Student: The target is the thioredoxin domain of the chloroplastic thioredoxin-like protein HCF164 from Oryza sativa subsp. japonica.

Target sequence: SSASQDAGNPTFPNKDLSRRIALASTIGAVGLFAYQRLDFGGVSLKDLAANATPYEEALSNGKPTVVEFYADWCEVCRELAPDVYKVEQQYKDRVNFVMLNVDNTKWEQELDEFGVEGIPHFAFLDKEGNEEGNVVGRLPKQYFLDNVVALAS

Starting binder: MDFHKNKSKGKELIARHIIENDEATFEIDVYAKKDGSFAAYAYNKDEERYPAKAQAKSLEEVERFVRSLQ

Predicted complex (target, then binder):
């Protein structure tokens, strides 16, 4: 074959690039495949809560905030945790991510003020603390991201 | 969590969307609320449940929620 790079795609004119792409694609395909299989349980709700910014700090540090109301028993909350975590890792320097456990009576006033009637309940607050919107339940992942991006702008 | 279908006090139904994807058929009711904000309630017709709802200050943002269910 042309030297070094005939990975079964002879229509590419650049053999060196084709081989690097094929190797990267092979490694990437294996990595992507393993990633898809492992990510279902990779980040727990407990991990999210441990990384969360304390509510009182978020209220005072001048950053916009995402508040998630959750409970340990909430299956949808656990289902979403990996995707919430990915967004958090990307935006944590610009957006506070706060988690309030609805079973903790400390937050009863917040449950009422935010109008929490089901979980997970995500409230999106600007840097002055004003609520721009909320979404409740099995929300689409892209919608969560879009709201965080808007807050970070 | 499931939401119960609420009576429409304080809000006006302004649109209904039907979204069919590989996993489910959704019926999404969009409301204008008295305070000038908007809400969308997504009903999963296959499960007979409301798996999600969104509220926002603009109709455009709520319609984005609708499109994100596709």
């Amino acid at each position: 074959s042309s030297a070094s790079q005939d990975a079964g795609n002879p229509t590419f004119p650049n053999k060196d690039l084709s081989r690097r792409i094929a190797l990267a694609s092979t490694i990437g395909a294996v990595g992507l495949f393993a990633y898809q299989r492992l990510d279902f349980g990779g980040v727990s709700l407990k991990d999210l809560a441990a990384n969360a910014t304390p509510y009182e700090e978020a209220l005072s540090n001048g950053k916009p905030t995402v508040v998630e109301f959750y409970a340990d028993w909430c299956e949808v909350c656990r289902e979403l945790a990996p995707d919430v975590y990915k967004v958090e890792q990307q935006y944590k320097d610009r957006v506070n991510f706060v988690m309030l456990n609805v079973d903790n009576t400390k937050w009863e006033q917040e449950l009422d003020e935010f109008g929490v009637e089901g979980i997970p309940h995500f409230a999106f607050l600007d840097k002055e603390g004003n609520e721009e919107g909320n979404v409740v339940g099995r929300l689409p992942k892209q919608y969560f991201l879009d709201n965080v991006v808007a807050l970070a702008s | 969590m499931d939401f119960h279908k609420n009576k429409s006090k304080g809000k006006e139904l302004i649109a209904r969307h039907i979204i069919e994807n590989d996993e489910a058929t959704f019926e999404i009711d969009v409301y204008a609320k008295k305070d000038g904000s908007f809400a969308a309630y997504a009903y999963n017709k296959d499960e007979e449940r409301y798996p999600a709802k969104a509220q926002a200050k603009s109709l455009e943002e709520v319609e984005r929620f609708v499109r994100s269910l596709q």

Every structure and binding effect discussed here is predicted by computation, not measured. How does A52K fare?

Tutor: It is computed to be strongly unfavorable. Binder Ala52, on strand 4, lies lightly against the target stretch from Val136 to Leu139. With lysine there, no reliable pose emerges, perhaps because a long, charged side chain cannot fit so near that backbone. The start remains the running best.

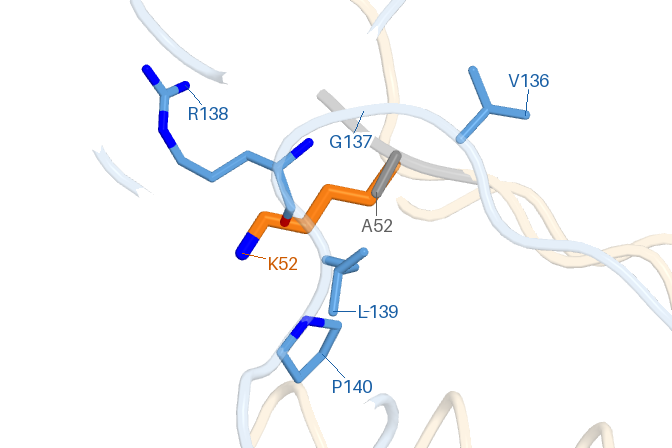
A52K laid onto the earlier pose, with the old side chain gray, the new one orange and target Val136 to Pro140 blue. Each close-up shows one of several predicted models, with close polar atoms joined by dashes; some don't hold up in repeat predictions, and the text doesn't count them.

Student: What about E61M?

Tutor: This mutation is computed to be strongly favorable and becomes the running best. On the binder's helix, Glu61 hydrogen-bonds to target Tyr143 and Asn147. Methionine instead nestles against target Phe124, Glu132 and Gly133, with a backbone hydrogen bond to Tyr143, while binder Arg64 takes up a bond to Asn147. A flexible nonpolar chain probably suits a site beside an aromatic ring and an acid better than another negative charge does.

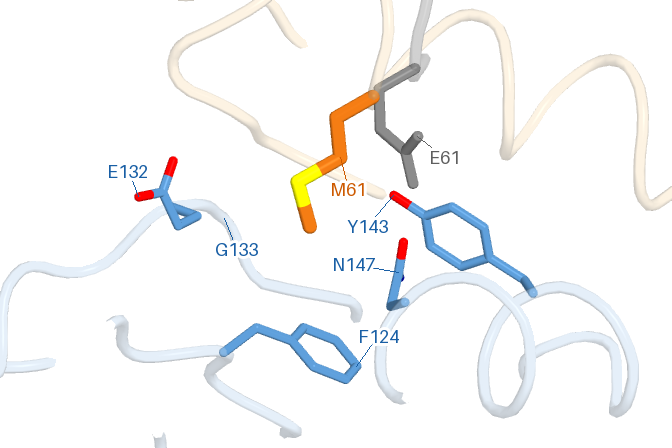
E61M with target Phe124, Glu132, Gly133, Tyr143 and Asn147.

Student: And K53F+A54N?

Tutor: The pair is computed to be unfavorable and is dropped. On binder strand 4, Phe53 keeps the backbone bond to target Val136 and adds packing there. Binder Ala54 rests on target Val135 and Tyr143; asparagine gives up Val135 while hydrogen-bonding to Tyr143 and the Asn134 backbone. Burying a polar group may cost more than those bonds return, though neither mutation is isolated.

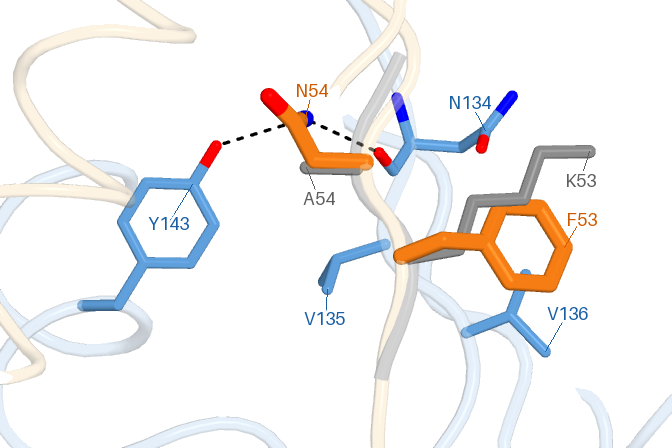
K53F+A54N with target Asn134, Val135, Val136 and Tyr143.

Student: What does F3T+A54Y do?

Tutor: It is computed to be strongly unfavorable, with no dependable pose, so the running best stands. Threonine removes the binder loop's ring that lies on target Val136, while tyrosine puts bulk where binder Ala54 meets target Val135 and Tyr143. Lost packing, crowding or both could be responsible.

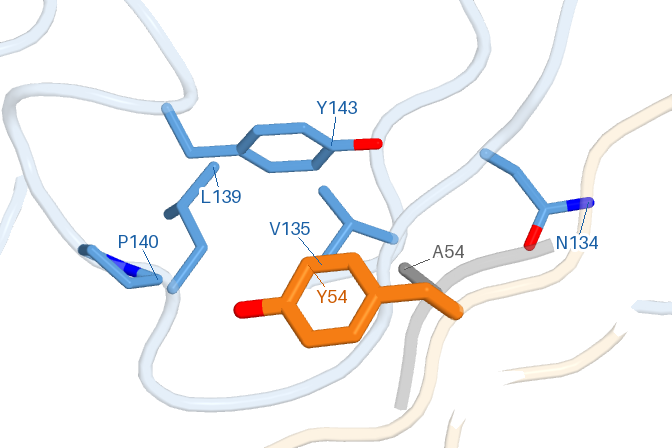
A54Y laid onto the earlier pose, near target Val135, Leu139 and Tyr143.

Student: How about K57Y+R64Q?

Tutor: That mutant is computed to be unfavorable and is set aside. In a binder loop, Tyr57 keeps the backbone bond to target Glu132 but loses lysine's contacts with Glu131. On the binder's helix, Gln64 still touches target Tyr143 but lacks arginine's reach to Asp146 and Asn147. The pose shifts, and binder Met61 leaves target Phe124. Removing positive charges near target acids may contribute.

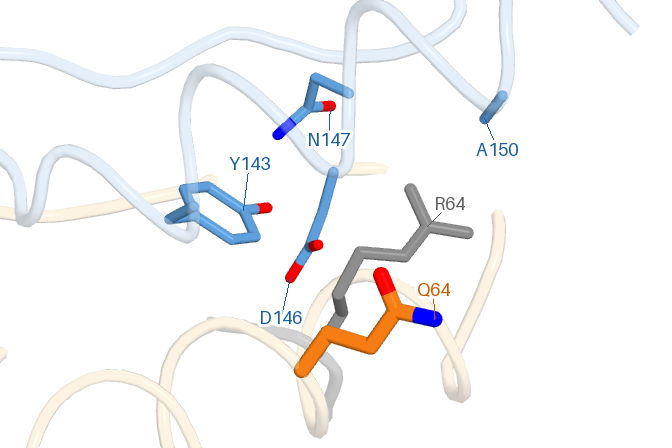
R64Q with target Tyr143, Asp146, Asn147 and Ala150.

Student: And K53L+A56I?

Tutor: Together they are computed to be strongly unfavorable, and neither is kept. Binder Leu53 retains the backbone bond to target Val136, and binder Ile56, like alanine, only grazes the target. However, binder Ala54 loses target Tyr143, and binder Gln55 loses a hydrogen bond to target Asn134. The branched isoleucine may disturb how the strand sits, but these modest changes hardly explain so large an effect.

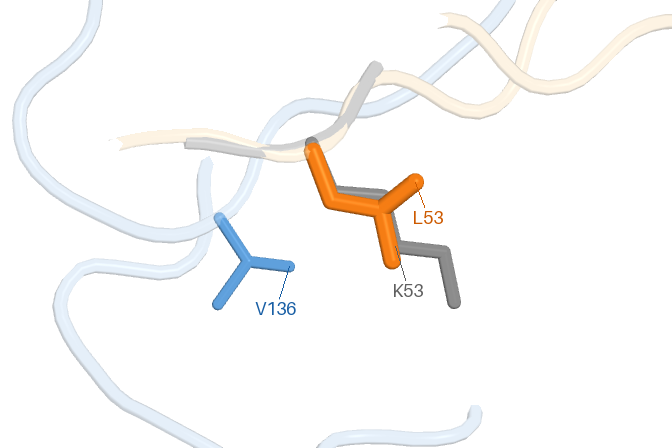
K53L with target Val136.

Student: What happens with K5H+M61E?

Tutor: The result is computed to be strongly unfavorable, so Met61 stays. Binder position 5 has no lasting target contact either way. Glutamate at 61 abandons the packing on target Phe124, Glu132 and Gly133, the pose moves, and binder Arg64 loses target Tyr143 and Asn147. Since it reverses the earlier gain, M61E is the likely cause.

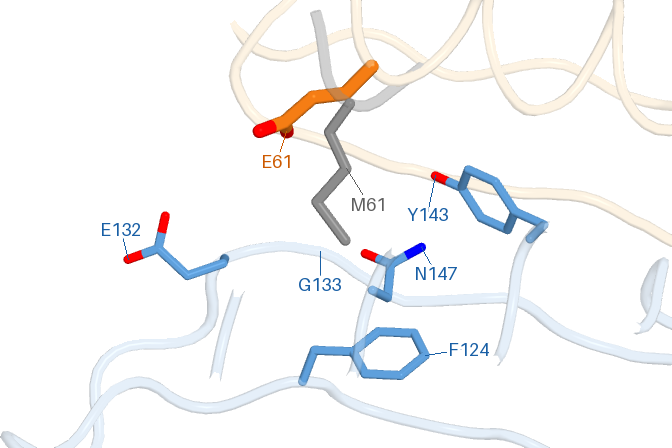
M61E with target Phe124, Glu132, Gly133, Tyr143 and Asn147.

Student: What about F65K?

Tutor: On its own it is computed to be strongly unfavorable, and it is discarded. Phe65, on the binder's helix, lies against target Pro140 and Tyr143, whereas the lysine mutant cannot be placed reliably. Those rings offer a largely nonpolar surface that presumably accommodates a charge poorly.

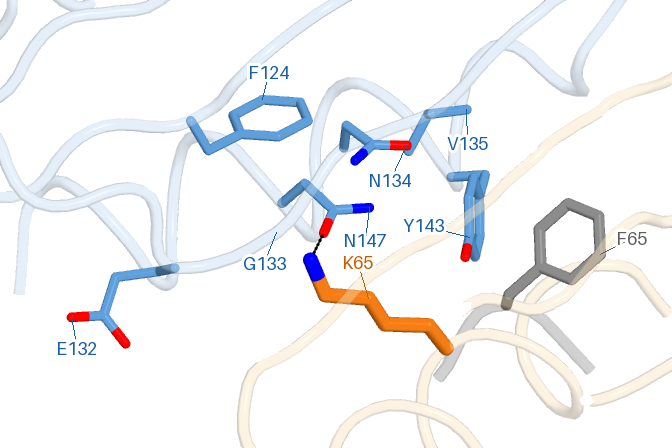
F65K with target Phe124, Val135, Tyr143 and Asn147.

Student: And P51T+Q55N+A56L?

Tutor: This combination is computed to be strongly unfavorable and goes no further. Binder Thr51 preserves proline's backbone bond to target Arg138, and binder Asn55 preserves glutamine's bonds to target Asn134. Binder Leu56 makes only glancing contact, yet the pose shifts, taking binder Ala54 off target Val135 and Tyr143, and binder Met61 off target Phe124. Bulk at 56 is again a suspect, though unproven.

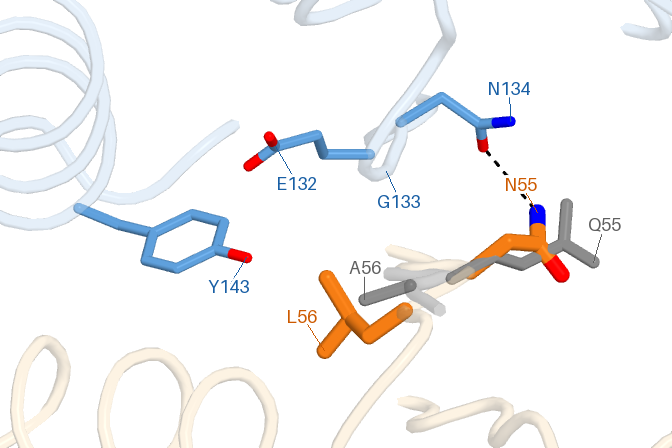
Q55N+A56L with target Glu132, Gly133, Asn134 and Tyr143.

Student: How does M61F+F65D fare?

Tutor: It is computed to be strongly unfavorable, leaving the running best unchanged. Binder Phe61 keeps target Phe124 and Gly133 and spreads onto Asn134, Val135 and Asn147. Binder Asp65 keeps target Tyr143 but loses Pro140, as does binder Ser68. A penalty for charge at 65 would agree with F65K, but Phe61 cannot be judged separately.

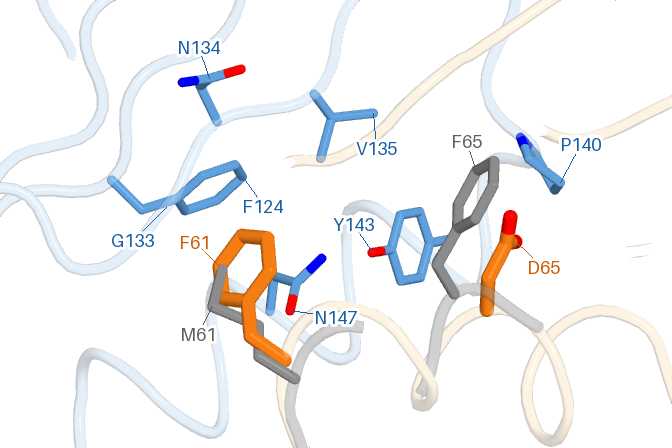
M61F+F65D with target Phe124, Val135, Pro140 and Tyr143.

Student: What about N6D+L69Y?

Tutor: This pair is computed to be favorable and joins E61M in the running best. Binder loop position 6 holds no steady contact before or after. At the end of the binder's helix, Tyr69 rests on target Pro140 as leucine does, while binder Phe65 loses that contact. Aromatic rings often stack well on proline, which might explain the gain, but the contacts do not settle it.

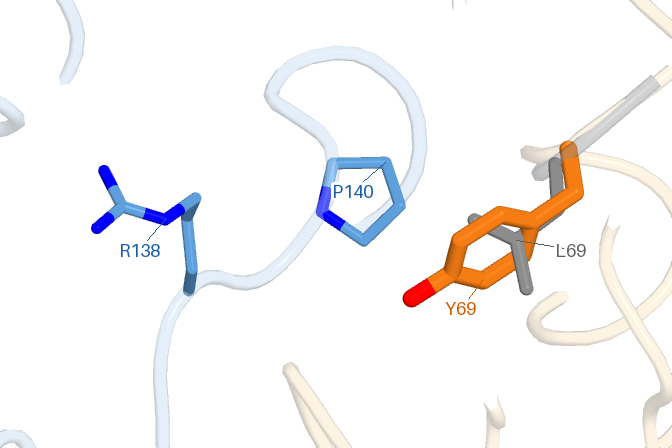
L69Y with target Arg138 and Pro140.

Student: And V30I+Q55E+M61E?

Tutor: The mutant is computed to be unfavorable and is not retained. Binder position 30, on strand 2, makes no lasting contact, and binder Glu55 maintains the bonds to target Asn134. Binder Glu61 again gives up methionine's packing around target Phe124, and binder Arg64 loses target Asp146 and Asn147. That points to position 61 once more.

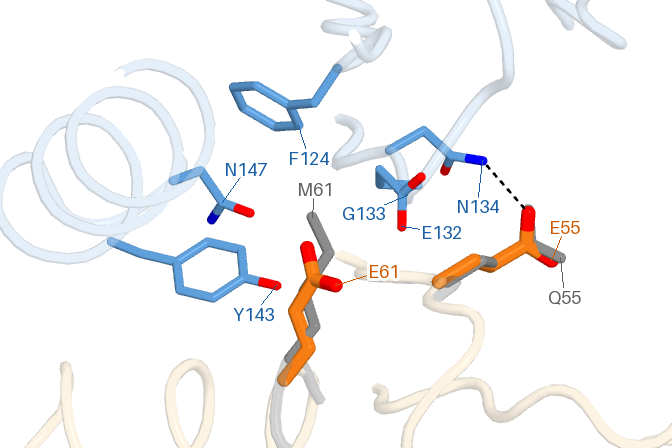
Q55E+M61E with target Phe124, Glu132, Asn134 and Asn147.

Student: What does S8G+R49E+P51T do?

Tutor: It is computed to be favorable, and all three mutations enter the running best. Binder positions 8 and 49 have no steady target contact in either form, and Thr51 keeps the backbone bond to target Arg138. Binder Lys53 gains a salt bridge to target Glu117. Threonine generally suits a strand better than proline, so the benefit may be indirect, but no single mutation can take credit.

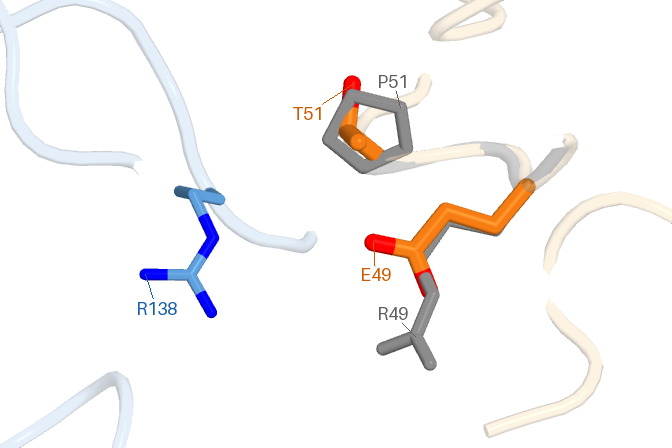
R49E+P51T near target Arg138, with the old binder laid onto the new pose.

Student: How about M1S+R64H+S68R?

Tutor: The effect is computed to be roughly neutral, so the running best holds. Binder Ser1 loosens methionine's contact with target Gly118 and Ile119, and binder His64 lacks arginine's hydrogen bond to target Asn147. Binder Arg68 keeps serine's packing and adds a salt bridge to target Asp146. Gains and losses may cancel.

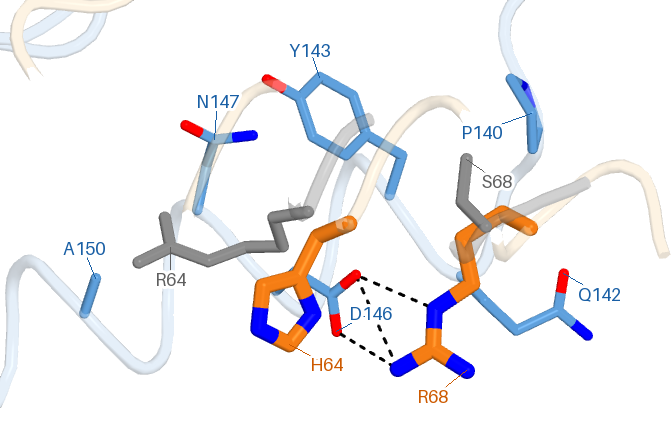
R64H+S68R with target Pro140, Tyr143, Asp146 and Asn147.

Student: And D22E+A56L+M61D?

Tutor: These are computed to be unfavorable and are left behind. Binder position 22 has no stable contact, and Leu56 merely brushes target Tyr143. Binder Asp61 loses methionine's packing on target Phe124, Glu132 and Gly133, so a short acid seems to share glutamate's drawback. Binder Ala54 also leaves target Tyr143, as in the other mutants that enlarge position 56.

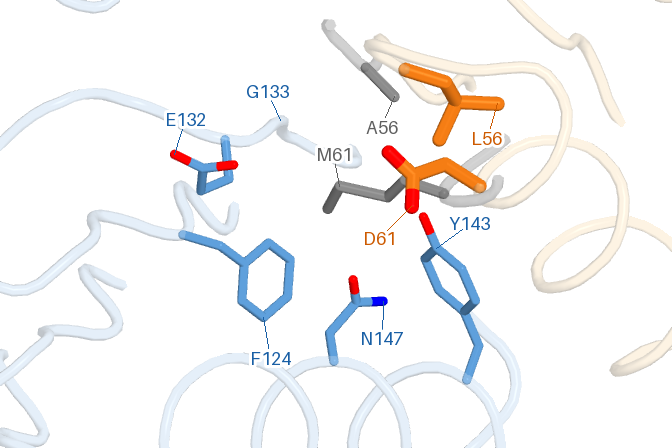
A56L+M61D with target Phe124, Glu132, Gly133 and Tyr143.

Student: What about D22E alone?

Tutor: It is computed to be about neutral and is not adopted. Neither acid in this binder loop steadily touches the target. The preceding loss therefore probably comes from A56L, M61D or both.

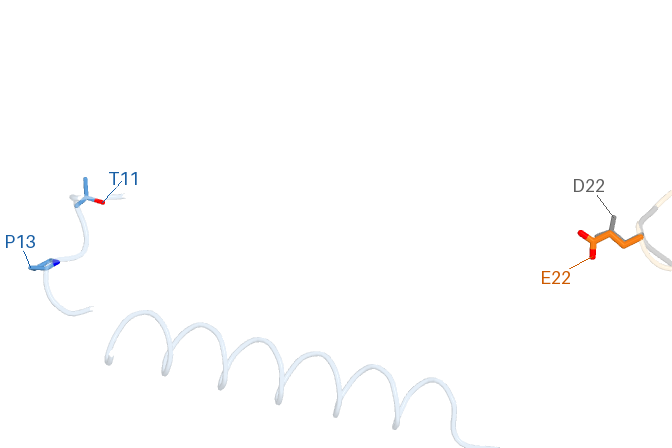
D22E with target Thr11 and Pro13.

Student: And M1L+E23L+S68I?

Tutor: This mutant is computed to be unfavorable and is dropped. Binder Leu1 trades target Gly118 and Ile119 for Glu117, binder position 23 stays without steady contact, and binder Ile68 meets target Pro140, Gln142 and Tyr143 just as serine does. Binder Phe3 and Ala54 lose target Val136 and Val135, respectively. That lost nonpolar packing may matter, though which mutation causes it is unclear.

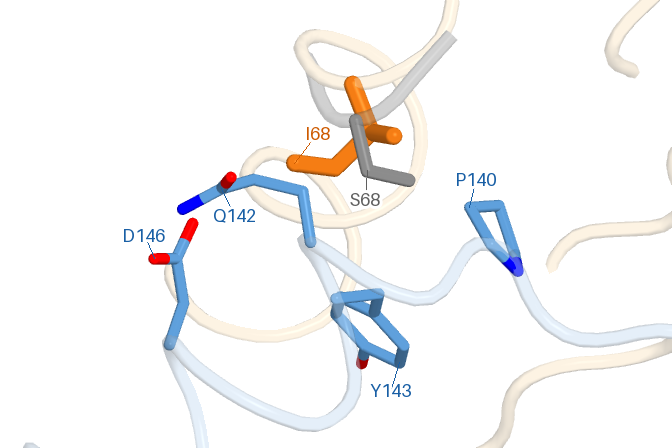
S68I with target Pro140, Gln142, Tyr143 and Asp146.

Student: Which design is best overall?

Tutor: The one carrying N6D+S8G+R49E+P51T+E61M+L69Y, which is computed to be strongly favorable relative to the start and has a confidently predicted interface.

Its sequence: MDFHKDKGKGKELIARHIIENDEATFEIDVYAKKDGSFAAYAYNKDEEEYTAKAQAKSLEMVERFVRSYQ

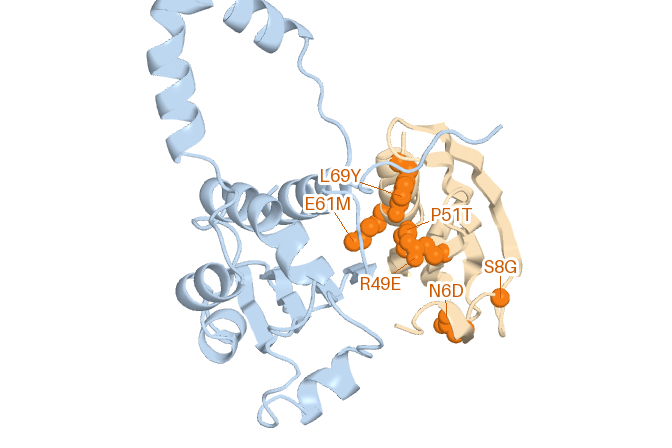
The final complex, with the target pale blue, the binder pale orange and side chains that differ from the start as orange spheres.

Student: So what does this target want from a binder?

Tutor: The predictions favor backbone pairing from binder positions 51, 53, 55 and 57 to target Arg138, Val136, Asn134 and Glu132. Between them, they favor small alanines at 52, 54 and 56, although only 52 is changed in isolation.

On the binder's helix, they favor nonpolar methionine at 61 against target Phe124, phenylalanine at 65 against target Tyr143 and, less certainly, tyrosine at 69 against target Pro140. Binder Met1 and Phe3 add nonpolar packing, while Lys53, Lys57 and Arg64 place positive charges near target acids.

They argue against an acid at binder position 61, a charge at 65 and larger side chains in place of those strand alanines.